A tyrosine lay at the heart of the site, on a face of β-strands where the nanobody's CDR3 loop settled around it. The target was a bacterial DUF3224 domain-containing protein, possibly a single domain of it.

Target sequence: MNQATGKFQVKGTPVELDSVTKQIGAMRMSFDKTFEGVLNATSVVAMMGIMDQSTGSGAYVALEKIDGELASKKGSFCLAHSSSMNRGIPKQSITVVPGSGTNELVGLSGSMEIEIKDGQHFYSFTYSFE

Starting nanobody: QVQLQESGGGLVQAGGSLRLSCAASGFTFDIYSMGWYRQAPGKEREFVAAINKVDSTKYADSVKGRFTISRDNAKNTVYLQMNSLKPEDTAVYYCAARQVIFDWRYRYWGQGTQVTVSS

A model of the two together, with the target as the first chain:
């Protein structure tokens, strides 16, 4: 198992809701990320979520496509996010979408952890190749 | 260097109005949900209002129809317009921020601003 660590910057944009999303009562956002470090790449994220800020409870799902370099290997891959919080207690999974790696990243698998420290986003990506 | 700085508190007569502001710095404002909480002496901190990036708002029942939360993402600022103030609204008002994605365990707090409503 290999590990890549670093920082990322992120910018979020609201997305117009369709009728089904409105019926669910979910929010939609897109995000643009720029990664620094062993993962030197950019990504786009499509997110849907339900959040109750007063209780600290909710869930979101997202798909992300990363394009750039991982430990000097060029290509792209996707991450699937699944996250929930129950009155402040989190469960989160961010994993490589099977079969999503391209070019030098074919066969990539792994999982990511995100830490926020003083408003800054840090990633830790644990990965391997088939 | 995450900072939330409240302003706009003070002494006001019952029935009056105040507008609180909370300036945010040190983080990416557009991925945060912003909110207001308050704490009266001897009581627990209670929820007042919240707003997320997509203009969804939520209010405590005790302030619905009287208070309005809004945000200005260009200025990294959230506001609480408080109308028809009552003596029971007297409290220290705190700005709070919580991420809507990624790592939403952390909630950042401001220092608070005193609101005193006299009869």
């Amino acid at each position: 198992m290999n590990q890549a660590t670093g920082k990322f910057q992120v910018k979020g944009t609201p997305v117009e809701l369709d009728s089904v999303t409105k019926q669910i009562g979910a929010m939609r956002m897109s995000f643009d990320k720029t990664f620094e470090g062993v993962l030197n790449a950019t990504s786009v994220v499509a997110m849907m979520g339900i959040m109750d800020q007063s209780t600290g409870s909710g869930a979101y799902v997202a798909l992300e496509k990363i394009d750039g370099e991982l430990a000097s290997k060029k290509g792209s891959f996707c991450l699937a996010h699944s996250s929930s919080m129950n009155r402040g207690i989190p469960k989160q999974s961010i994993t490589v979408v099977p079969g999503s790696g391209t070019n030098e990243l074919v066969g990539l698998s792994g999982s990511m952890e995100i830490e926020i420290k003083d408003g800054q986003h840090f990633y830790s990506f644990t990965y391997s190749f088939e | 260097q995450v900072q939330l700085q409240e302003s706009g508190g003070g002494l006001v007569q019952a029935g009056g109005s105040l507008r609180l502001s909370c300036a945010a710095s040190g983080f990416t404002f557009d991925i945060y949900s912003m909110g207001w909480y308050r704490q009266a002496p001897g009581k627990e901190r209670e929820f007042v209002a919240a707003i997320n990036k997509v203009d969804s708002t939520k209010y405590a029942d005790s302030v619905k129809g009287r208070f309005t939360i809004s945000r200005d993402n260009a200025k990294n600022t959230v506001y609480l317009q408080m109308n028809s103030l009552k003596p029971e609204d007297t409290a220290v008002y705190y700005c709070a921020a919580r991420q809507v994605i990624f790592d939403w365990r952390y909630r950042y707090w401001g220092q608070g601003t005193q609101v005193t409503v006299s009869s």

Every structure and outcome here was predicted by computation, and no binding was measured. Numbering runs sequentially along each chain, not by an antibody scheme. Mutations were always in the nanobody, and the residues named as contact partners are the target's. Each mutant was compared with the parent, the best design at that point.

The first mutant had aspartate in place of Phe102, a CDR3 residue that lay against the target's Phe8, Val10, Lys33 and Ile114 and made backbone hydrogen bonds to Tyr60 and Gln92. It ranked lower. No reliable pose emerged, perhaps because this loop needed the ring's nonpolar packing.

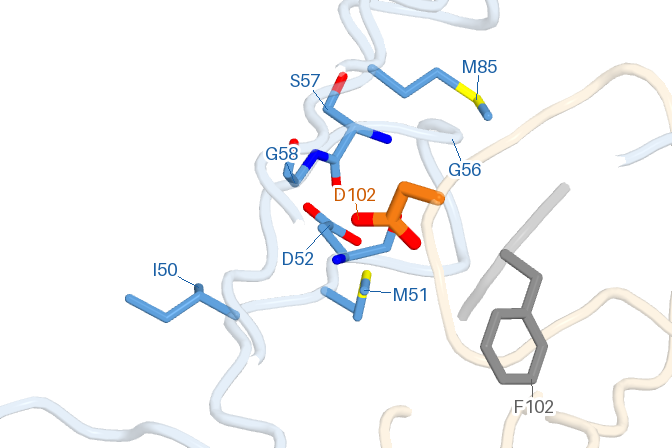
Aspartate (orange) in place of Phe102 (gray), overlaid on the parent's pose, with target residues including Met51, Asp52 and Met85 in blue. Only one of the repeated predictions is pictured each time, with dashes for its possible hydrogen bonds; the text counts only contacts that most of the models share.

Methionine in place of Arg105, which rested on the target's Pro90, also ranked lower. Its placement was uncertain, and that contact alone did not explain why.

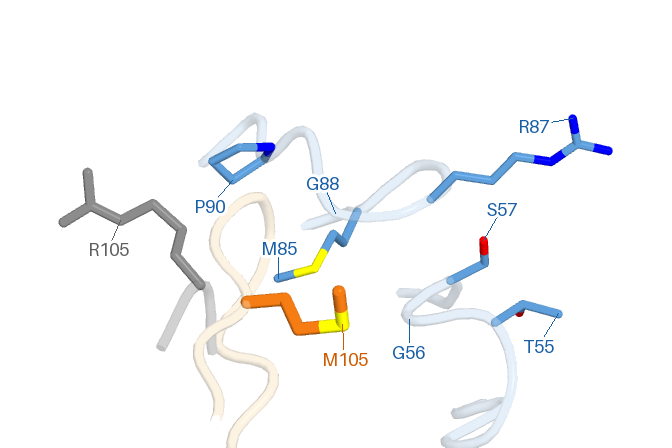
Methionine in place of Arg105, overlaid near target Met85, Arg87 and Pro90.

Next came proline in place of Gln99, a CDR3 residue that touched Ile116 and hydrogen-bonded to His121. This mutant ranked higher and became the parent. Pro99 kept Ile116 but lost His121, while the nanobody's Asp103 gained contact with Glu115 and a hydrogen bond to the Ile116 backbone. Proline restricts the backbone, so a better-organized loop may have outweighed the lost bond and some lost CDR1 packing.

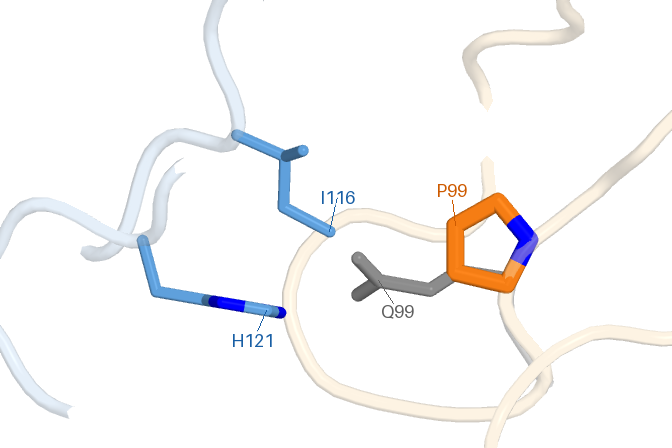
Proline in place of Gln99, with target Ile116 and His121.

Valine in place of Ile101 trimmed a side chain nestled against Phe31, Met47 and Tyr60. The result ranked lower, with no dependable pose. That hydrophobic patch probably needed isoleucine's extra reach.

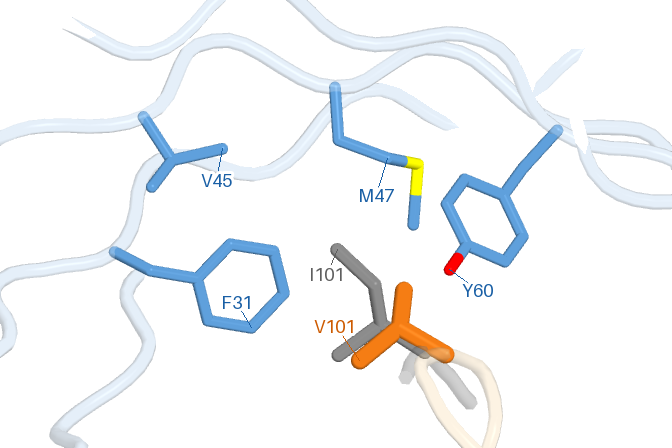
Valine in place of Ile101, with target Phe31, Val45, Met47 and Tyr60.

In CDR2, asparagine went in place of Lys58, which formed a salt bridge with Asp52 and a hydrogen bond with Ser54. The mutant ranked far lower and could not be placed with confidence. A short, neutral amide presumably could not stand in for the long, charged side chain.

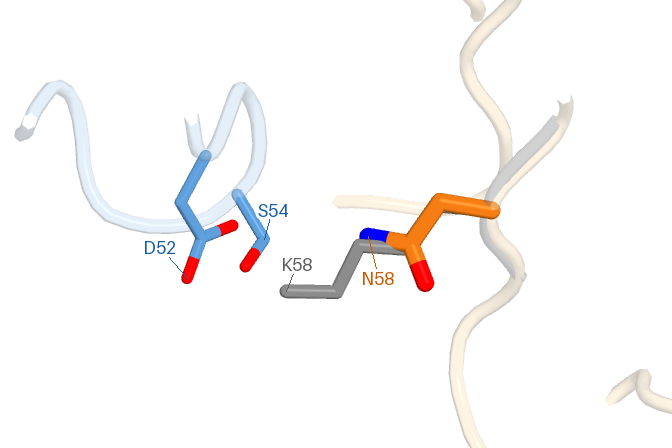
Asparagine in place of Lys58, overlaid near target Asp52 and Ser54.

With methionine in place of Gly26, a CDR1 residue that grazed Asp118 and Gly119, the design ranked lower. Methionine found no lasting partner. The nanobody's Gln1 and Phe27 picked up Asp118 and Gln120 respectively, but Asp103 lost its Glu115 contact and its bond to Ile116, possibly a poor exchange.

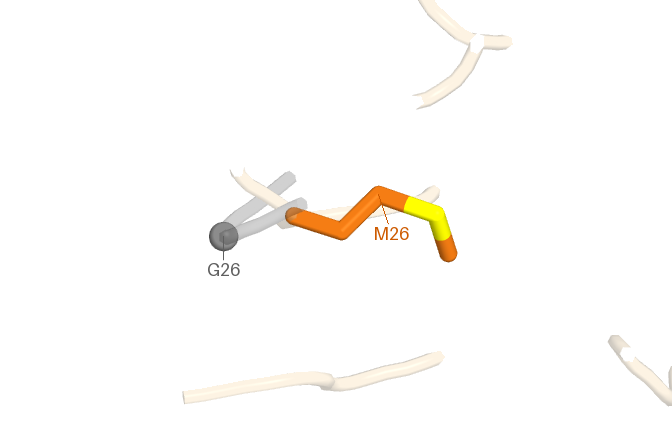
Methionine in place of Gly26, with no target residue near enough to draw.

Aspartate in place of Phe102 was then tried on the Pro99 parent, where the ring touched Phe8, Val10, Lys33, His81 and Ile114. It ranked higher and was carried forward. Asp102 formed a salt bridge with Lys33 while retaining Phe8, Ile114 and the backbone bonds to Tyr60 and Gln92. Only Pro99 distinguished this mutant from the first, so the proline may have held the loop where a carboxylate could profit from the lysine.

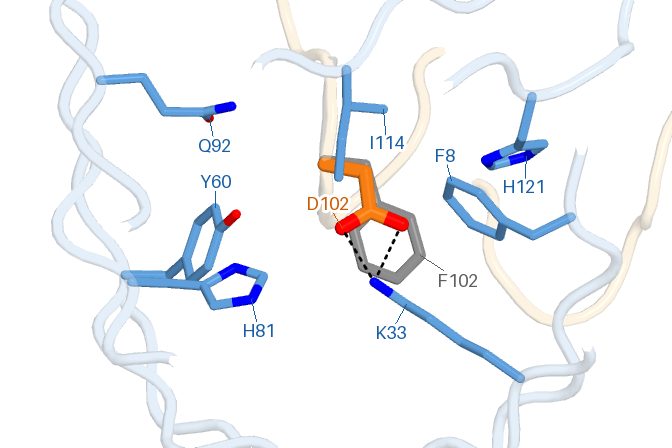
Aspartate in place of Phe102, with target Phe8, Lys33, Tyr60, Gln92 and Ile114.

Glutamine in place of Lys58, still paired with Asp52 and Ser54, ranked far lower. The pose was unresolved. Since the longer amide also fell short, the missing charge seemed the likely cause.

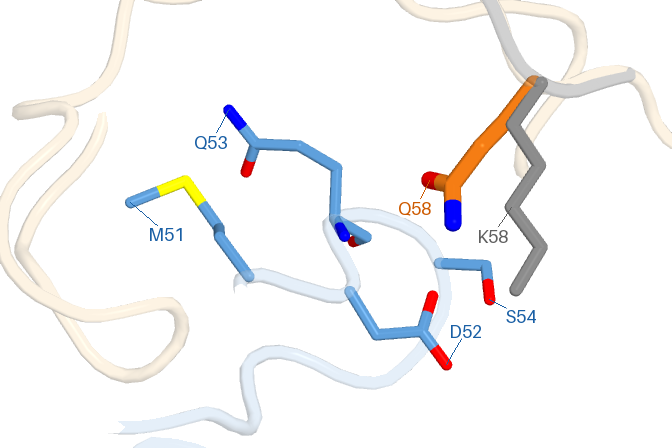
Glutamine in place of Lys58, overlaid near target Asp52, Gln53 and Ser54.

Threonine in place of Gly26, at the fringe by Asp118 and Gly119, left the ranking about unchanged. It made no persistent contact either, suggesting that this position offered a side chain little to hold.

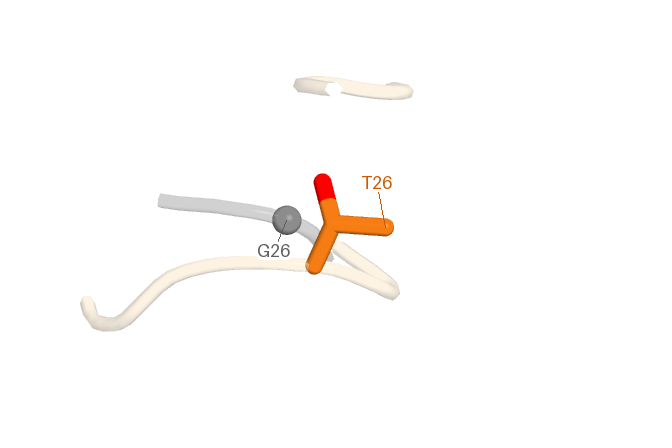
Threonine in place of Gly26, with no target residue near enough to draw.

Serine in place of Ala50, a CDR2 residue lying against the target's Gln53, ranked about level with the parent. Serine kept that contact, and its hydroxyl apparently added little.

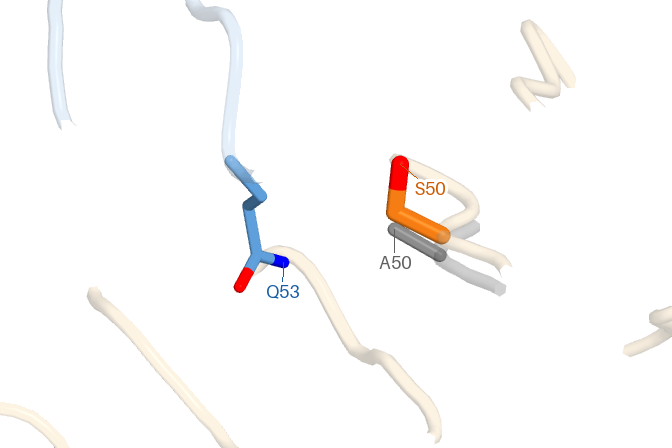
Serine in place of Ala50, with target Gln53.

Leucine in place of Ala50 brought more bulk to the same glutamine, and again the ranking hardly moved. Leucine touched Gln53, while the nanobody's Ser33 lost its hydrogen bond there and Asp102 gained one to His121. Gains and losses may have cancelled, and alanine stayed.

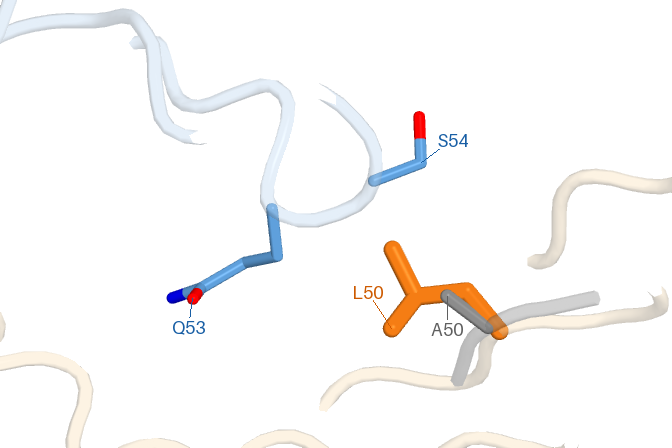
Leucine in place of Ala50, with target Gln53 and Ser54.

Serine was put in place of Asp102, which bridged to Lys33 and touched Phe8 and Ile114. This ranked far lower. No convincing pose remained, plausibly because serine offered neither aspartate's charge nor phenylalanine's nonpolar surface.

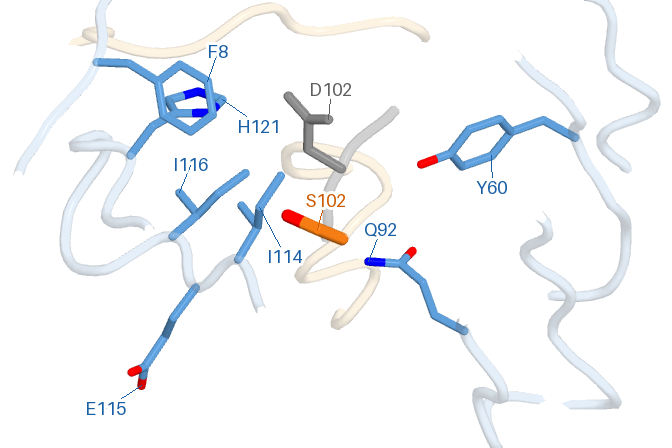
Serine in place of Asp102, overlaid near target Phe8, Tyr60, Gln92 and Ile114.

Glutamine in place of Trp104 replaced a ring system spread across Met51, Gly58, Ala59, Tyr60 and Met85. The mutant ranked far lower, and its position on the target was unclear. A flexible amide probably could not cover the flat surface left by the small glycine and alanine.

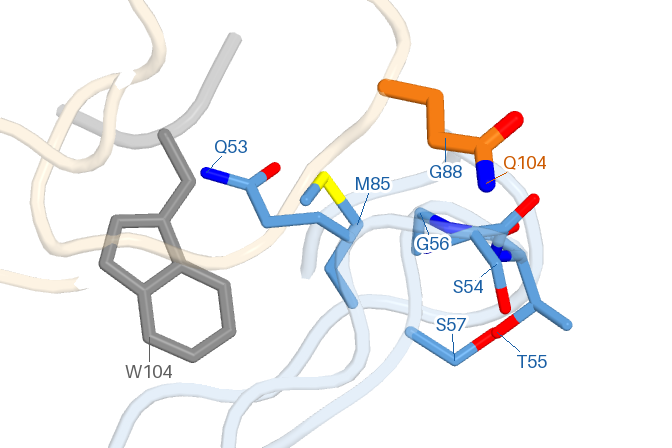
Glutamine in place of Trp104, overlaid near target Gly56, Ser57 and Met85.

Tyrosine went in place of Asp103, which leaned on Ile116 and hydrogen-bonded to its backbone. This too ranked far lower, without a trustworthy pose. The lost carboxylate, the added bulk or both could have been responsible.

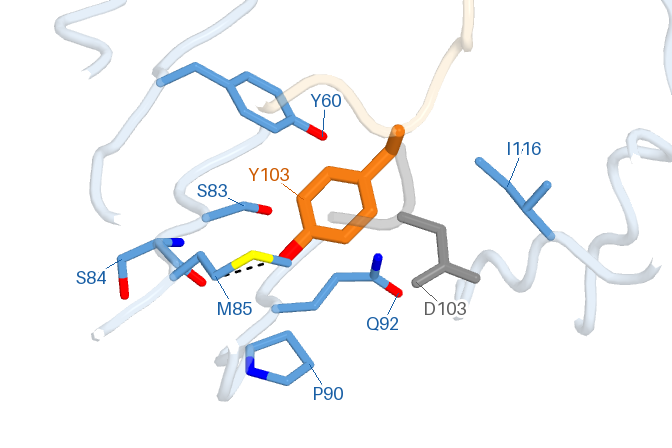
Tyrosine in place of Asp103, with target Tyr60, Pro90, Gln92 and Ile116.

Asparagine in place of Lys58, the partner of Asp52 and Ser54, returned on the parent carrying Asp102. It ranked far lower here as well. The pose was again uncertain, suggesting that the CDR3 salt bridge could not substitute for this one.

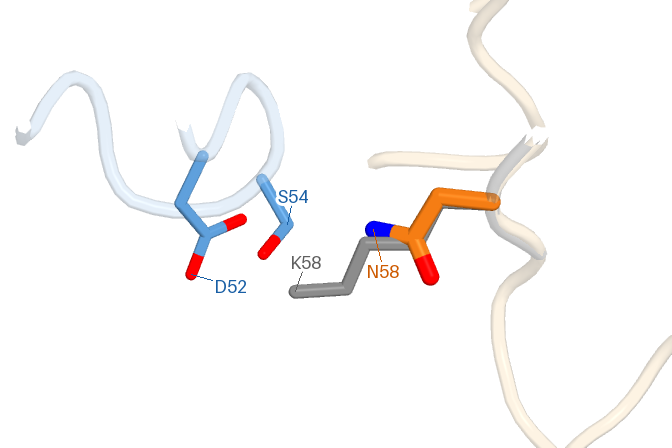
Asparagine in place of Lys58, overlaid near target Asp52 and Ser54.

Proline in place of Lys53 altered a CDR2 residue that touched Pro14 and Met29 and hydrogen-bonded to the Gly12 backbone. The mutant ranked far higher and became the parent. Pro53 retained only Met29, but the nanobody's Asn52 now reached Met27, and its Val54 reached both Met27 and Met29. The proline likely favored a turn that brought its neighbors onto these methionines.

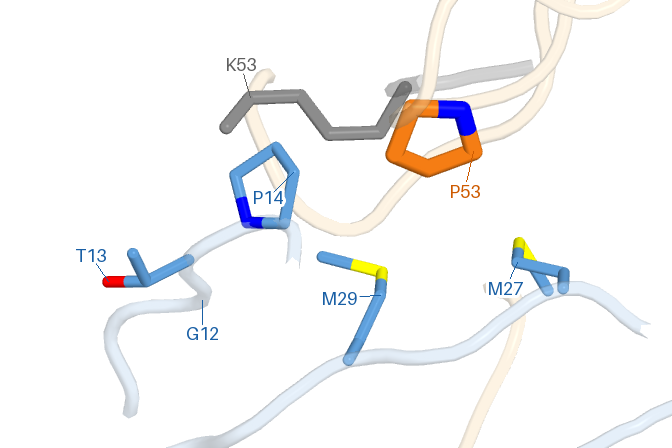
Proline in place of Lys53, with target Gly12, Pro14, Met27 and Met29.

Threonine in place of Val54, which sat against Pro14, Met27 and Met29, ranked about the same and was not kept. It held the same partners, so the shared branched shape seemed to matter more than polarity.

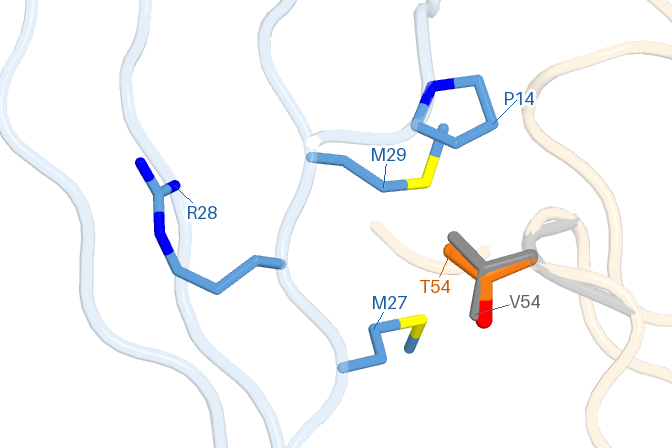
Threonine in place of Val54, with target Pro14, Met27, Arg28 and Met29.

The best design overall carried proline in place of Lys53, proline in place of Gln99 and aspartate in place of Phe102. It ranked far higher than the start, and its interface was predicted with confidence.

Final nanobody: QVQLQESGGGLVQAGGSLRLSCAASGFTFDIYSMGWYRQAPGKEREFVAAINPVDSTKYADSVKGRFTISRDNAKNTVYLQMNSLKPEDTAVYYCAARPVIDDWRYRYWGQGTQVTVSS

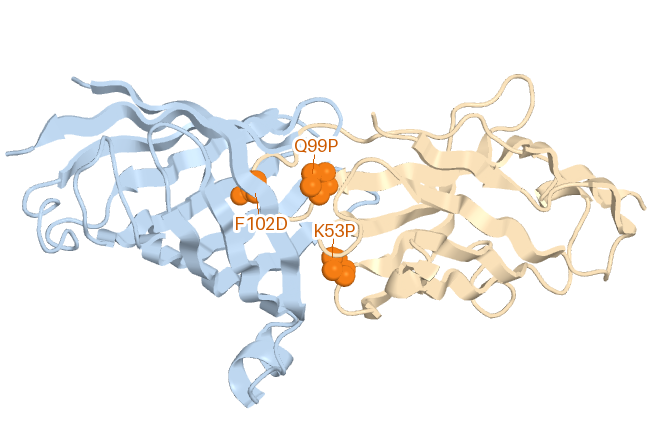
The final complex, with the target pale blue, the nanobody pale orange and side chains that differ from the start as orange spheres.

The predictions favored a binder whose CDR3 covered the target's nonpolar strands, with Ile101 on Phe31, Met47 and Tyr60, and Trp104 across Gly58 and Ala59. Around that core they favored specific polar pairings: the nanobody's Lys58 with the target's Asp52, Asp103 with the Ile116 backbone, and Asp102 with Lys33, the last only once Pro99 was present. Prolines at 53 and 99 appeared to shape the loops for these contacts.

Nanobody position 50 tolerated serine or leucine, and positions 26 and 54 tolerated threonine, all without clear gain. The changes to avoid, as modelled, were neutral amides at 58, smaller side chains at 101 or 104, serine at 102, tyrosine at 103, and methionine at 26 or 105.